Biochemist: Which surface of the target does the binder cover? The target is a Cthe-2314-like HEPN domain-containing protein from the Parcubacteria group, possibly a single domain of it, and the binder is a 65-residue minibinder.

Target sequence: MQKKLNNKTLTPKQLESKIWKRLKRIDKLNFLESYAVFMGKVQIIEMALKNILINKYKYEEDRIEKWTLDGLIRELKRLKLRGDFTSLLEELKDYRNYIAHDLLADYALMKKLFGTKADRLSWKRLRQGLFIVEKTIQVHDFLMENTNAKT

Starting binder: DIIYYPLFLFASPGNYERAVVNTVEQQDSKEKKKEILDYALNEFKKTGDKKRIKIVEKLIKKYVQ

In silico complex, binder last:
């Protein structure tokens, strides 16, 4: 087995290890703090996608400044950005939609009815979201380091 | 175009087929589609992922044959 990878590859094992390492840094946060981290990292992804449109596709910042994740993904798909990356973005969008619309309301209701003991399922869903948003960030950063030569 | 493992190797189980289809549909020839699917098949055979192997074999029949 070769010791180093040619062409600056990233193996699934290496990626997973990076994700878990980053997630360990926020292990001590409570539910609402972790929720805020998730939403903040989604905003980081939105900014990164806008930068792709500006730098690679030469969009004017004013045109796209107020676009959200849904619109950014749709436009990048129209521009034929690599489909394996846009599929990861679609998965993130699905988690963002669930977490934004259902999870926080469910958490508030469960906490009101059962206190702090009844939120284990909400935590599972949030941790899944945190995993996928961190995966998205790591994959994006890898692509920008290794394919962004002229933008 | 492909600098490392295709990103669909990283897809969650529920998103895997969508990721492969989206990648394959962007290719402009059967030869490029075959290259991607053969690479995916080989990688999944290394890990023994029978579910993903079946999906890729189905896609080979659809897009290459």
């Amino acid at each position: 087995m070769q010791k180093k990878l040619n062409n600056k590859t990233l193996t699934p094992k290496q990626l997973e290890s990076k994700i878990w390492k980053r997630l360990k840094r926020i292990d001590k946060l409570n539910f609402l703090e972790s929720y805020a981290v998730f939403m903040g990292k989604v905003q980081i992804i939105e900014m990164a996608l806008k930068n792709i449109l500006i730098n690679k596709y030469k969009y004017e910042e004013d045109r796209i400044e107020k676009w959200t994740l849904d619109g950014l993904i749709r436009e990048l798909k129209r521009l034929k950005l690599r489909g394996d990356f846009t599929s990861l973005l679609e998965e993130l969008k699905d988690y963002r939609n669930y977490i934004a619309h259902d999870l926080l309301a469910d958490y508030a209701l469960m906490k009101k009815l059962f206190g702090t003991k009844a939120d284990r399922l909400s935590w599972k869903r949030l941790r899944q979201g945190l995993f996928i948003v961190e995966k998205t960030i790591q994959v994006h950063d890898f692509l920008m380091e290794n394919t962004n030569a002229k933008t | 175009d492909i600098i490392y493992y295709p990103l669909f190797l990283f897809a969650s189980p529920g998103n895997y087929e969508r990721a492969v289809v989206n990648t394959v549909e962007q290719q402009d020839s059967k030869e490029k589609k075959k290259e991607i699917l053969d690479y995916a098949l080989n990688e999944f055979k290394k890990t023994g992922d029978k579910k993903r192997i079946k999906i890729v074999e189905k896609l080979i029949k659809k897009y290459v044959q």

Structural biologist: It covers the target's loop and helix from Leu81 to Glu91, a neighbouring helix bearing Lys135, Val139 and Leu143, and the stretch from Leu10 to Leu15. The binder lays its N-terminal loop across this patch and its first helix along the Leu81 to Glu91 edge. All structures and outcomes here are computer predictions, not measurements. Each round mutates the parent, the best design so far, and is compared with it.

Biochemist: What does Tyr4→Glu + Ala19→Ile + Asn22→Gln do to the binder?

Structural biologist: It comes out behind in the prediction, with no reliable bound structure. In the parent, loop residue Tyr4 rests against the target's Arg82 and Leu143. On the first helix, Ala19 grazes the target's Gly83, Asp84 and Ser87, and Asn22 hydrogen-bonds to Ser87 and Glu90. Branched isoleucine may crowd that spot, but any of the three could be responsible.

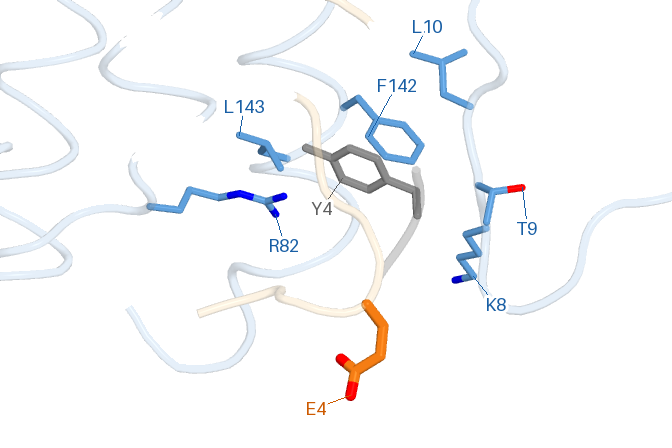
Tyr4→Glu laid onto the parent's pose near the target's Arg82 and Leu143, with the old side chain gray, the new one orange and target residues blue. The close-ups each come from a single predicted structure, whose polar contacts are dashed; the text counts only contacts that most of the models share.

Biochemist: And Asp1→Glu + Ala19→Lys?

Structural biologist: That is a poorer predicted binder, and its placement is uncertain. Asp1 has no stable contact with the target, so I suspect the long lysine, which may not fit where alanine sits.

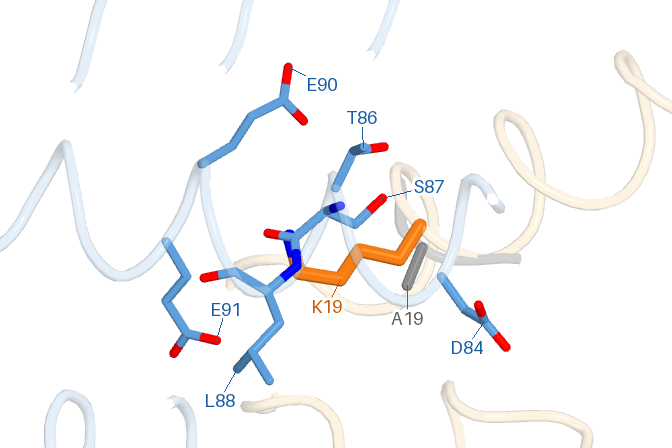
Ala19→Lys laid onto the parent's pose, with the target's Asp84, Ser87 and Glu90.

Biochemist: How about Ile3→Val + Asn22→Thr?

Structural biologist: The pair is predicted to be harmless, though no improvement. Ile3 only brushes the target's Asn7, Asn146 and Thr147, and valine makes no lasting contact. Thr22 still lies against the target's Gly83 but lacks the hydrogen bonds to Ser87 and Glu90, which suggests those are dispensable.

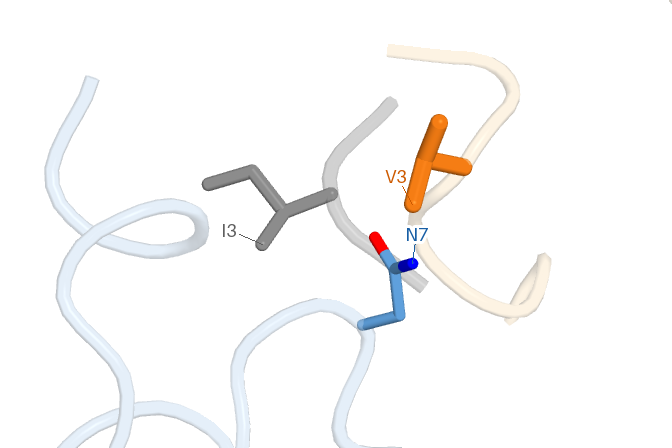
Ile3→Val beside the target's Asn7, with the parent laid onto the new pose.

Biochemist: What happens with Phe10→Tyr + Ala19→Asp?

Structural biologist: The variant falls behind in the prediction and has no trustworthy pose. Phe10, in the binder's loop, nestles against the target's Leu10, Thr11, Pro12 and Leu15, while its backbone bonds to Lys135. A hydroxyl may suit that largely nonpolar patch poorly, or Asp19 may be repelled by the target's Asp84.

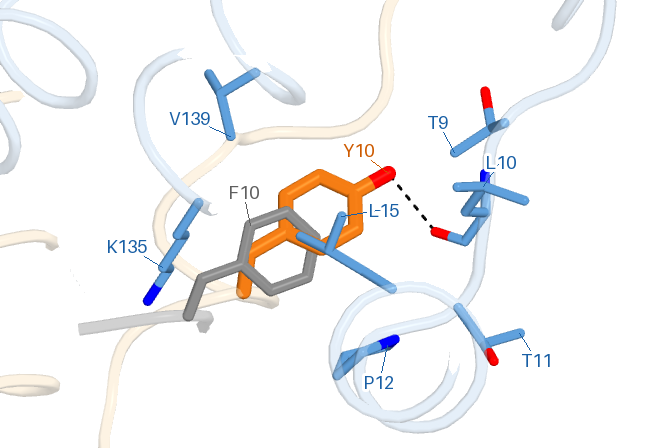
Phe10→Tyr with the target's Leu10, Pro12, Leu15 and Lys135.

Biochemist: Next is Tyr4→Ile + Phe10→Asp + Asn15→Leu.

Structural biologist: Together they are predicted to be harmful, leaving the binding mode unresolved. Both aromatic rings go, and aspartate puts a charge where Phe10 meets the target's leucines. Leucine also cannot make the hydrogen bond from Asn15, on the first helix, to the target's Ser87 backbone. Their effects can't be separated.

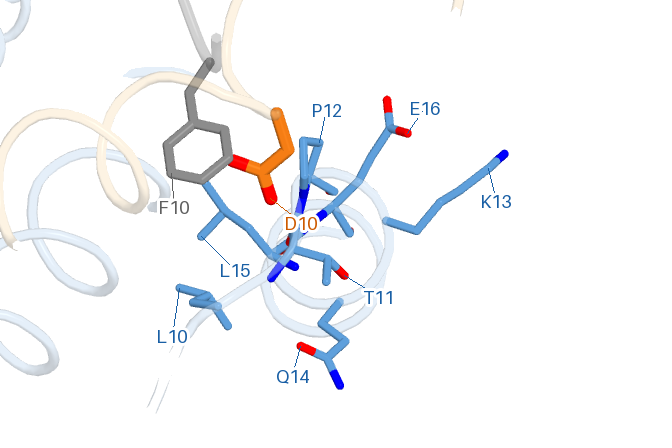
Phe10→Asp laid onto the parent's pose near the target's Leu10, Pro12 and Leu15.

Biochemist: What about Leu7→Arg + Ala19→Asn?

Structural biologist: A poorer predicted binder, without a dependable pose. The binder's Leu7 tucks against the target's Arg82, Asp84, Phe85 and Val139, and its backbone hydrogen-bonds to Asp84. Arginine plausibly fits badly beside the hydrophobic Phe85 and Val139, though the larger residue at 19 could also cost something.

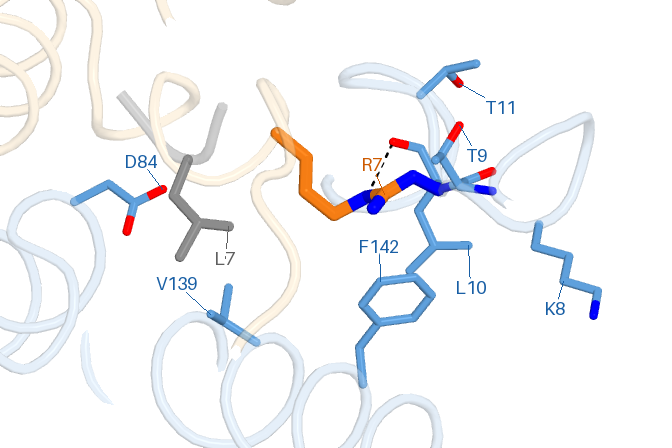
Leu7→Arg with the target's Asp84, Val139 and Phe142.

Biochemist: And Ala11→Gln + Gln26→His?

Structural biologist: This comes out behind in the prediction, and its contacts can't be read reliably. The parent's Ala11 just reaches the target's Lys135. Gln26, on the first helix, leans on the target's Arg82 and hydrogen-bonds to the backbone of Leu81 and Gly83. A shorter, stiffer histidine may fail to reproduce those bonds.

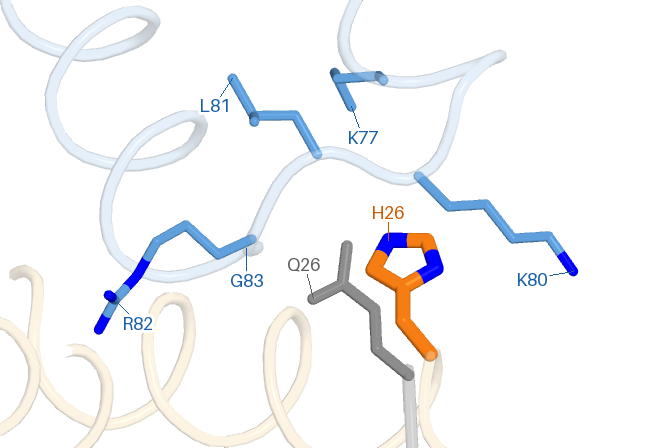
Gln26→His with the target's Leu81, Arg82 and Gly83.

Biochemist: How does Ala19→Asn + Gln26→Tyr fare?

Structural biologist: It is predicted to be harmful, with no settled position on the target. Tyrosine replaces the amide that bonds to the target's backbone with a bulky ring. Asn19 was also in an earlier losing variant, so the blame is unclear.

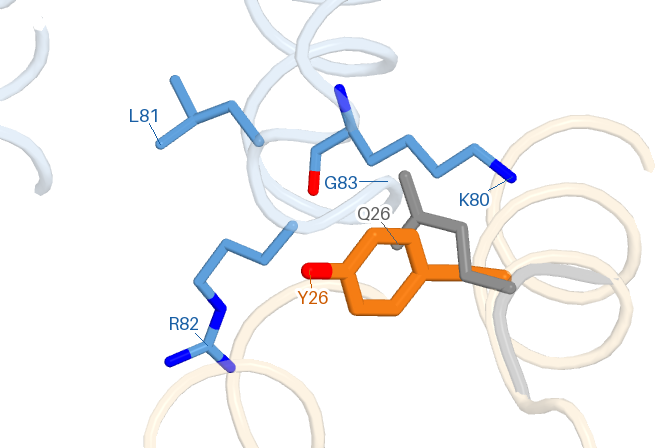
Gln26→Tyr laid onto the parent's pose by the target's Leu81, Arg82 and Gly83.

Biochemist: Take Ile3→Ala + Ala11→Gly + Gln26→Trp.

Structural biologist: The prediction puts it behind the parent and offers no convincing complex. Ile3 and Ala11 make only light contacts, although glycine could loosen the loop. Every ring tried at 26 has been in a losing variant, which hints that the target's backbone there prefers glutamine's slim amide.

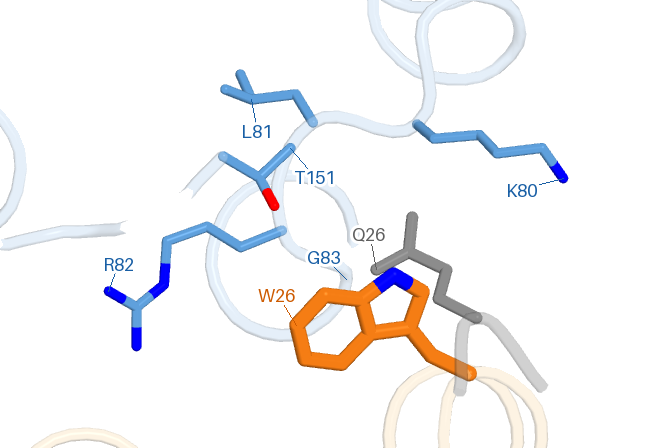
Gln26→Trp with the target's Lys80, Leu81, Arg82 and Gly83.

Biochemist: What of Asn15→His + Asn22→Lys?

Structural biologist: These are predicted to be harmless, leaving the design about level. His15 keeps the contact with the target's Glu91 but loses the bond to the Ser87 backbone. Lys22 stays against Gly83, gives up asparagine's hydrogen bonds and brings a like charge near the target's Lys77. Both positions seem fairly forgiving.

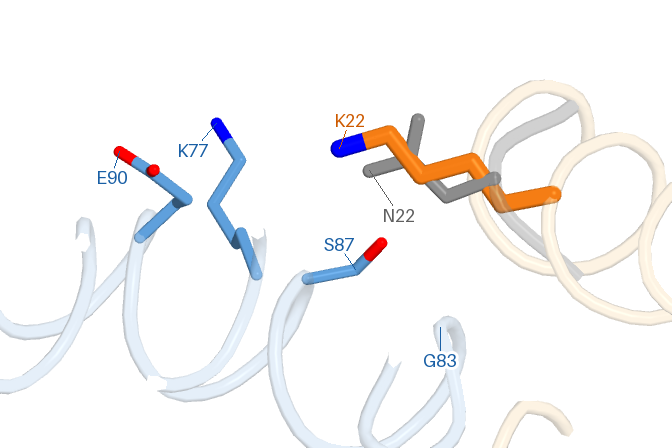
Asn22→Lys with the target's Lys77, Gly83, Ser87 and Glu90.

Biochemist: And Asp1→Gln + Leu7→Val + Ala19→Ser?

Structural biologist: This is a better predicted binder and becomes the parent. Val7 keeps the backbone bond to the target's Asp84 and the packing with Asp84, Phe85 and Val139, while trading Arg82 for Leu143. Ser19 grazes the same residues as alanine, and Gln1 stays free. A compact valine may seat the loop better on the hydrophobic patch, but it isn't tested alone.

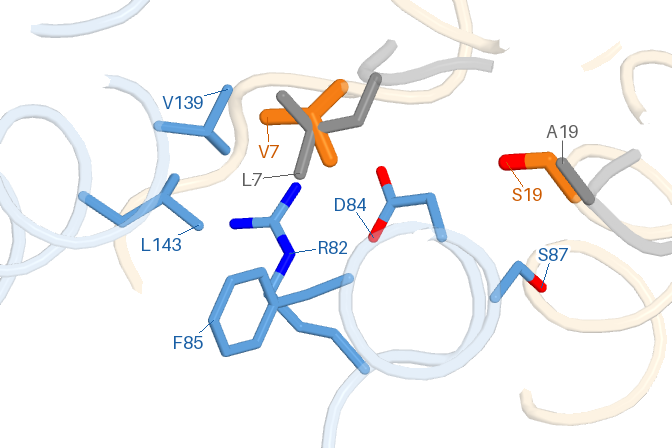
Leu7→Val + Ala19→Ser with the target's Asp84, Phe85, Ser87, Val139 and Leu143.

Biochemist: From that parent, what does Phe10→Asp + Lys32→Arg do?

Structural biologist: It is predicted to be harmful, and the pose becomes uncertain. Lys32, on the binder's second helix, has no stable target contact, and arginine keeps its charge. The likelier cause is losing the Phe10 ring, which here covers the target's Leu10, Pro12, Leu15 and Val139.

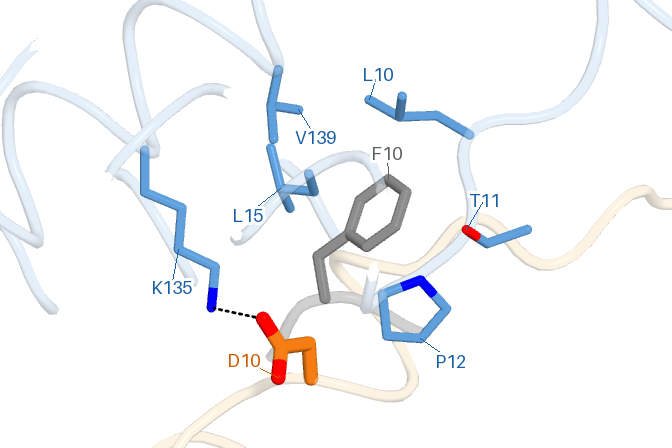
Phe10→Asp with the target's Leu10, Pro12, Leu15 and Val139.

Biochemist: How about Ser19→Arg + Lys46→Arg?

Structural biologist: That lands far behind in the prediction, with no credible docking. Lys46 is another second-helix residue without a lasting contact, which points to Arg19. Even with the target's acidic Asp84 nearby, there is probably too little room where serine faces Gly83 and Ser87.

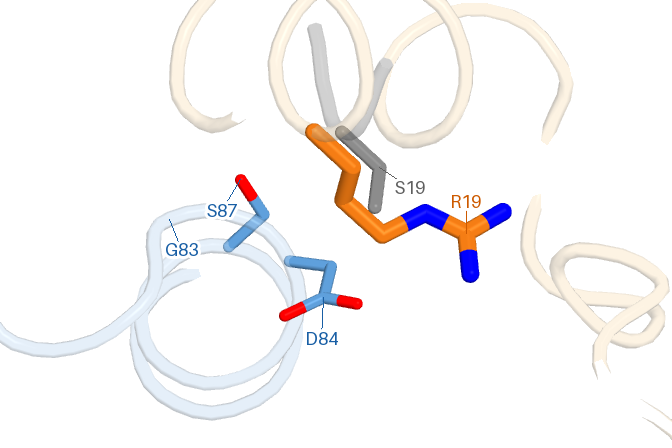
Ser19→Arg laid onto the parent's pose by the target's Gly83, Asp84 and Ser87.

Biochemist: And Val7→Lys + Asn15→Lys?

Structural biologist: A much poorer predicted binder, again without a reliable pose. Lys7 would bring a charge against the target's Phe85, Val139 and Leu143, echoing the arginine there. Asn15, which bonds to the Ser87 backbone, is replaced too and may share the cost.

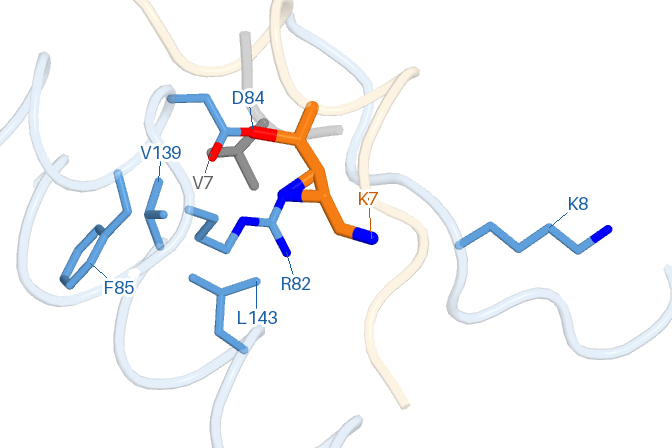
Val7→Lys with the target's Asp84, Phe85, Val139 and Leu143.

Biochemist: What does Tyr4→Asp + Arg18→Lys give?

Structural biologist: It comes out ahead in the prediction, so both mutations carry forward. In this parent Tyr4 no longer holds a steady contact, whereas Asp4 bonds through its backbone to the target's Arg82. On the first helix, Arg18's salt bridge to Glu90 gives way to a glancing lysine contact with Ser87 and Glu90, and Asn15 loses its bond to Ser87. A negative charge may suit the region around Arg82, but neither mutation is isolated, and Glu4 was part of a losing variant.

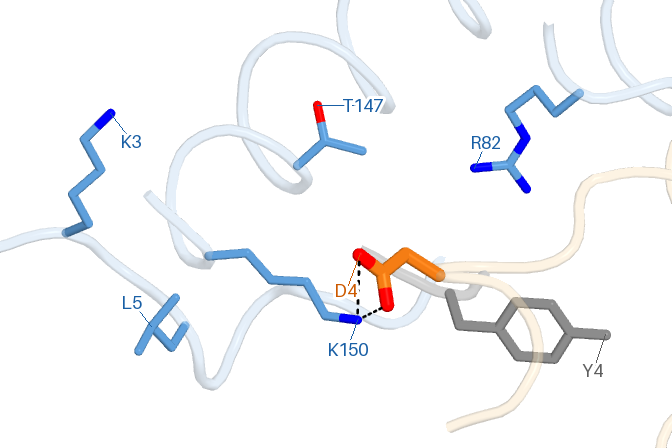
Tyr4→Asp with the target's Lys3, Arg82 and Lys150.

Biochemist: Then Ile3→Lys + Val7→Ala + Ser19→Ala?

Structural biologist: The combination is predicted to be very harmful. Ile3 now rests on the target's Arg82, and lysine loses that contact. Ala7 keeps its backbone bond and contact with Asp84 but no longer reaches Val139 or Leu143. Ala19 merely restores the starting residue, so the lost nonpolar packing is the likelier explanation.

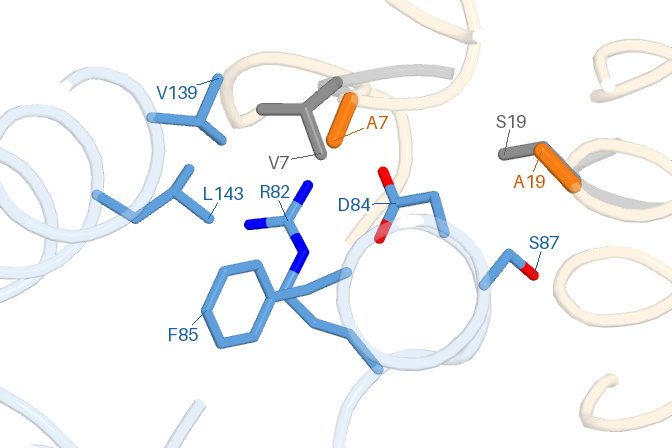
Val7→Ala + Ser19→Ala with the target's Asp84, Ser87, Val139 and Leu143.

Biochemist: What about Ile3→Pro + Asp4→Tyr?

Structural biologist: It is a poorer predicted binder. Pro3 loses isoleucine's contact with the target's Arg82, and Tyr4 lies against that arginine without Asp4's backbone bond. The ring apparently doesn't make up for those losses, and proline may also constrain the loop.

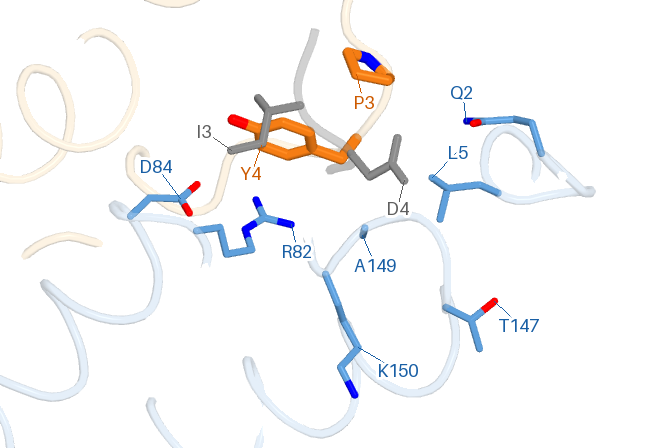
Ile3→Pro + Asp4→Tyr with the target's Leu5, Arg82 and Thr147.

Biochemist: And Ile2→Val + Phe44→Ser?

Structural biologist: That comes out far ahead in the prediction and becomes the parent. Neither position 2, in the loop, nor 44, on the second helix, holds a steady target contact before or after. Asn15 regains its bond to the target's Ser87 backbone, but the contacts don't explain so large a gain. The effect may be indirect, through the binder's own conformation.

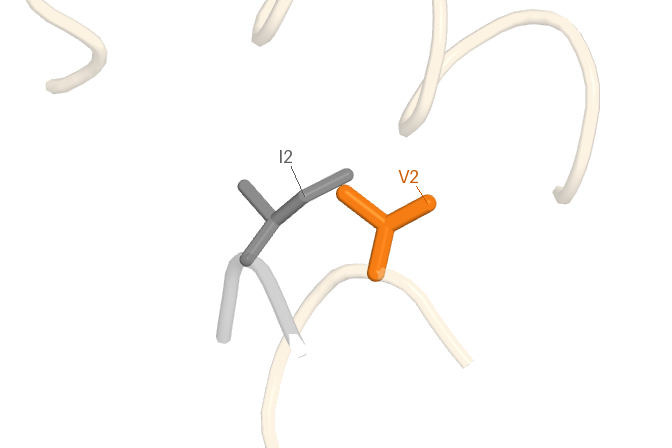
Ile2→Val, with no target residue close enough to be drawn.

Biochemist: Which design is best overall?

Structural biologist: That one, a far better predicted binder than the start, with a confidently modelled interface. It carries Asp1→Gln + Ile2→Val + Tyr4→Asp + Leu7→Val + Arg18→Lys + Ala19→Ser + Phe44→Ser.

Final binder: QVIDYPVFLFASPGNYEKSVVNTVEQQDSKEKKKEILDYALNESKKTGDKKRIKIVEKLIKKYVQ

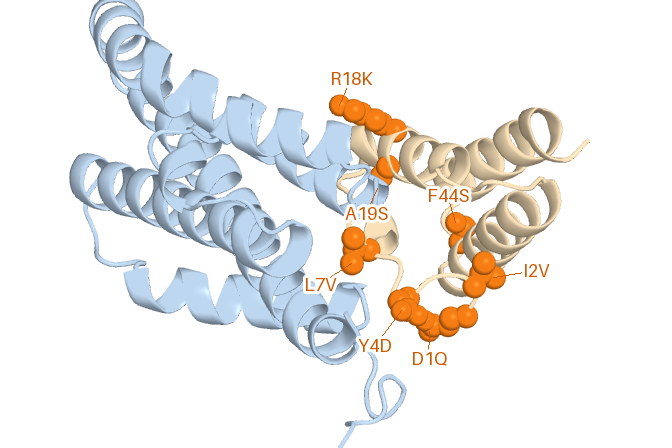
The whole final complex, with the target pale blue, the binder pale orange and side chains that differ from the start as orange spheres.

Biochemist: So what does this target want from a binder?

Structural biologist: The predictions favor a loop held by backbone hydrogen bonds, from the binder's Asp4 and Tyr5 to the target's Arg82, Val7 and Phe8 to Asp84, and Phe10 to Lys135. They favor a medium-sized hydrophobic residue at 7 against the target's Phe85, Val139 and Leu143, and phenylalanine at 10 against Leu10, Pro12 and Leu15. Tyr5 adds packing on the target's Phe142 and Asn146.

Further along, they favor polar contacts, with the binder's Ser12 bonding to the target's Glu91, Asn15 to the Ser87 backbone, Thr23 to the Asp84 backbone, and Gln26 to the backbone of Leu81 and Gly83. Position 19 appears to need a small residue, serine or alanine, while 22 accepts threonine or lysine and the salt bridge from 18 seems expendable.

Since the mutations all came in combinations, these preferences are inferences. What the predictions suggest avoiding in the binder is charge at 7 or 10, shrinking 7 to alanine, anything larger than serine at 19, and rings at 26.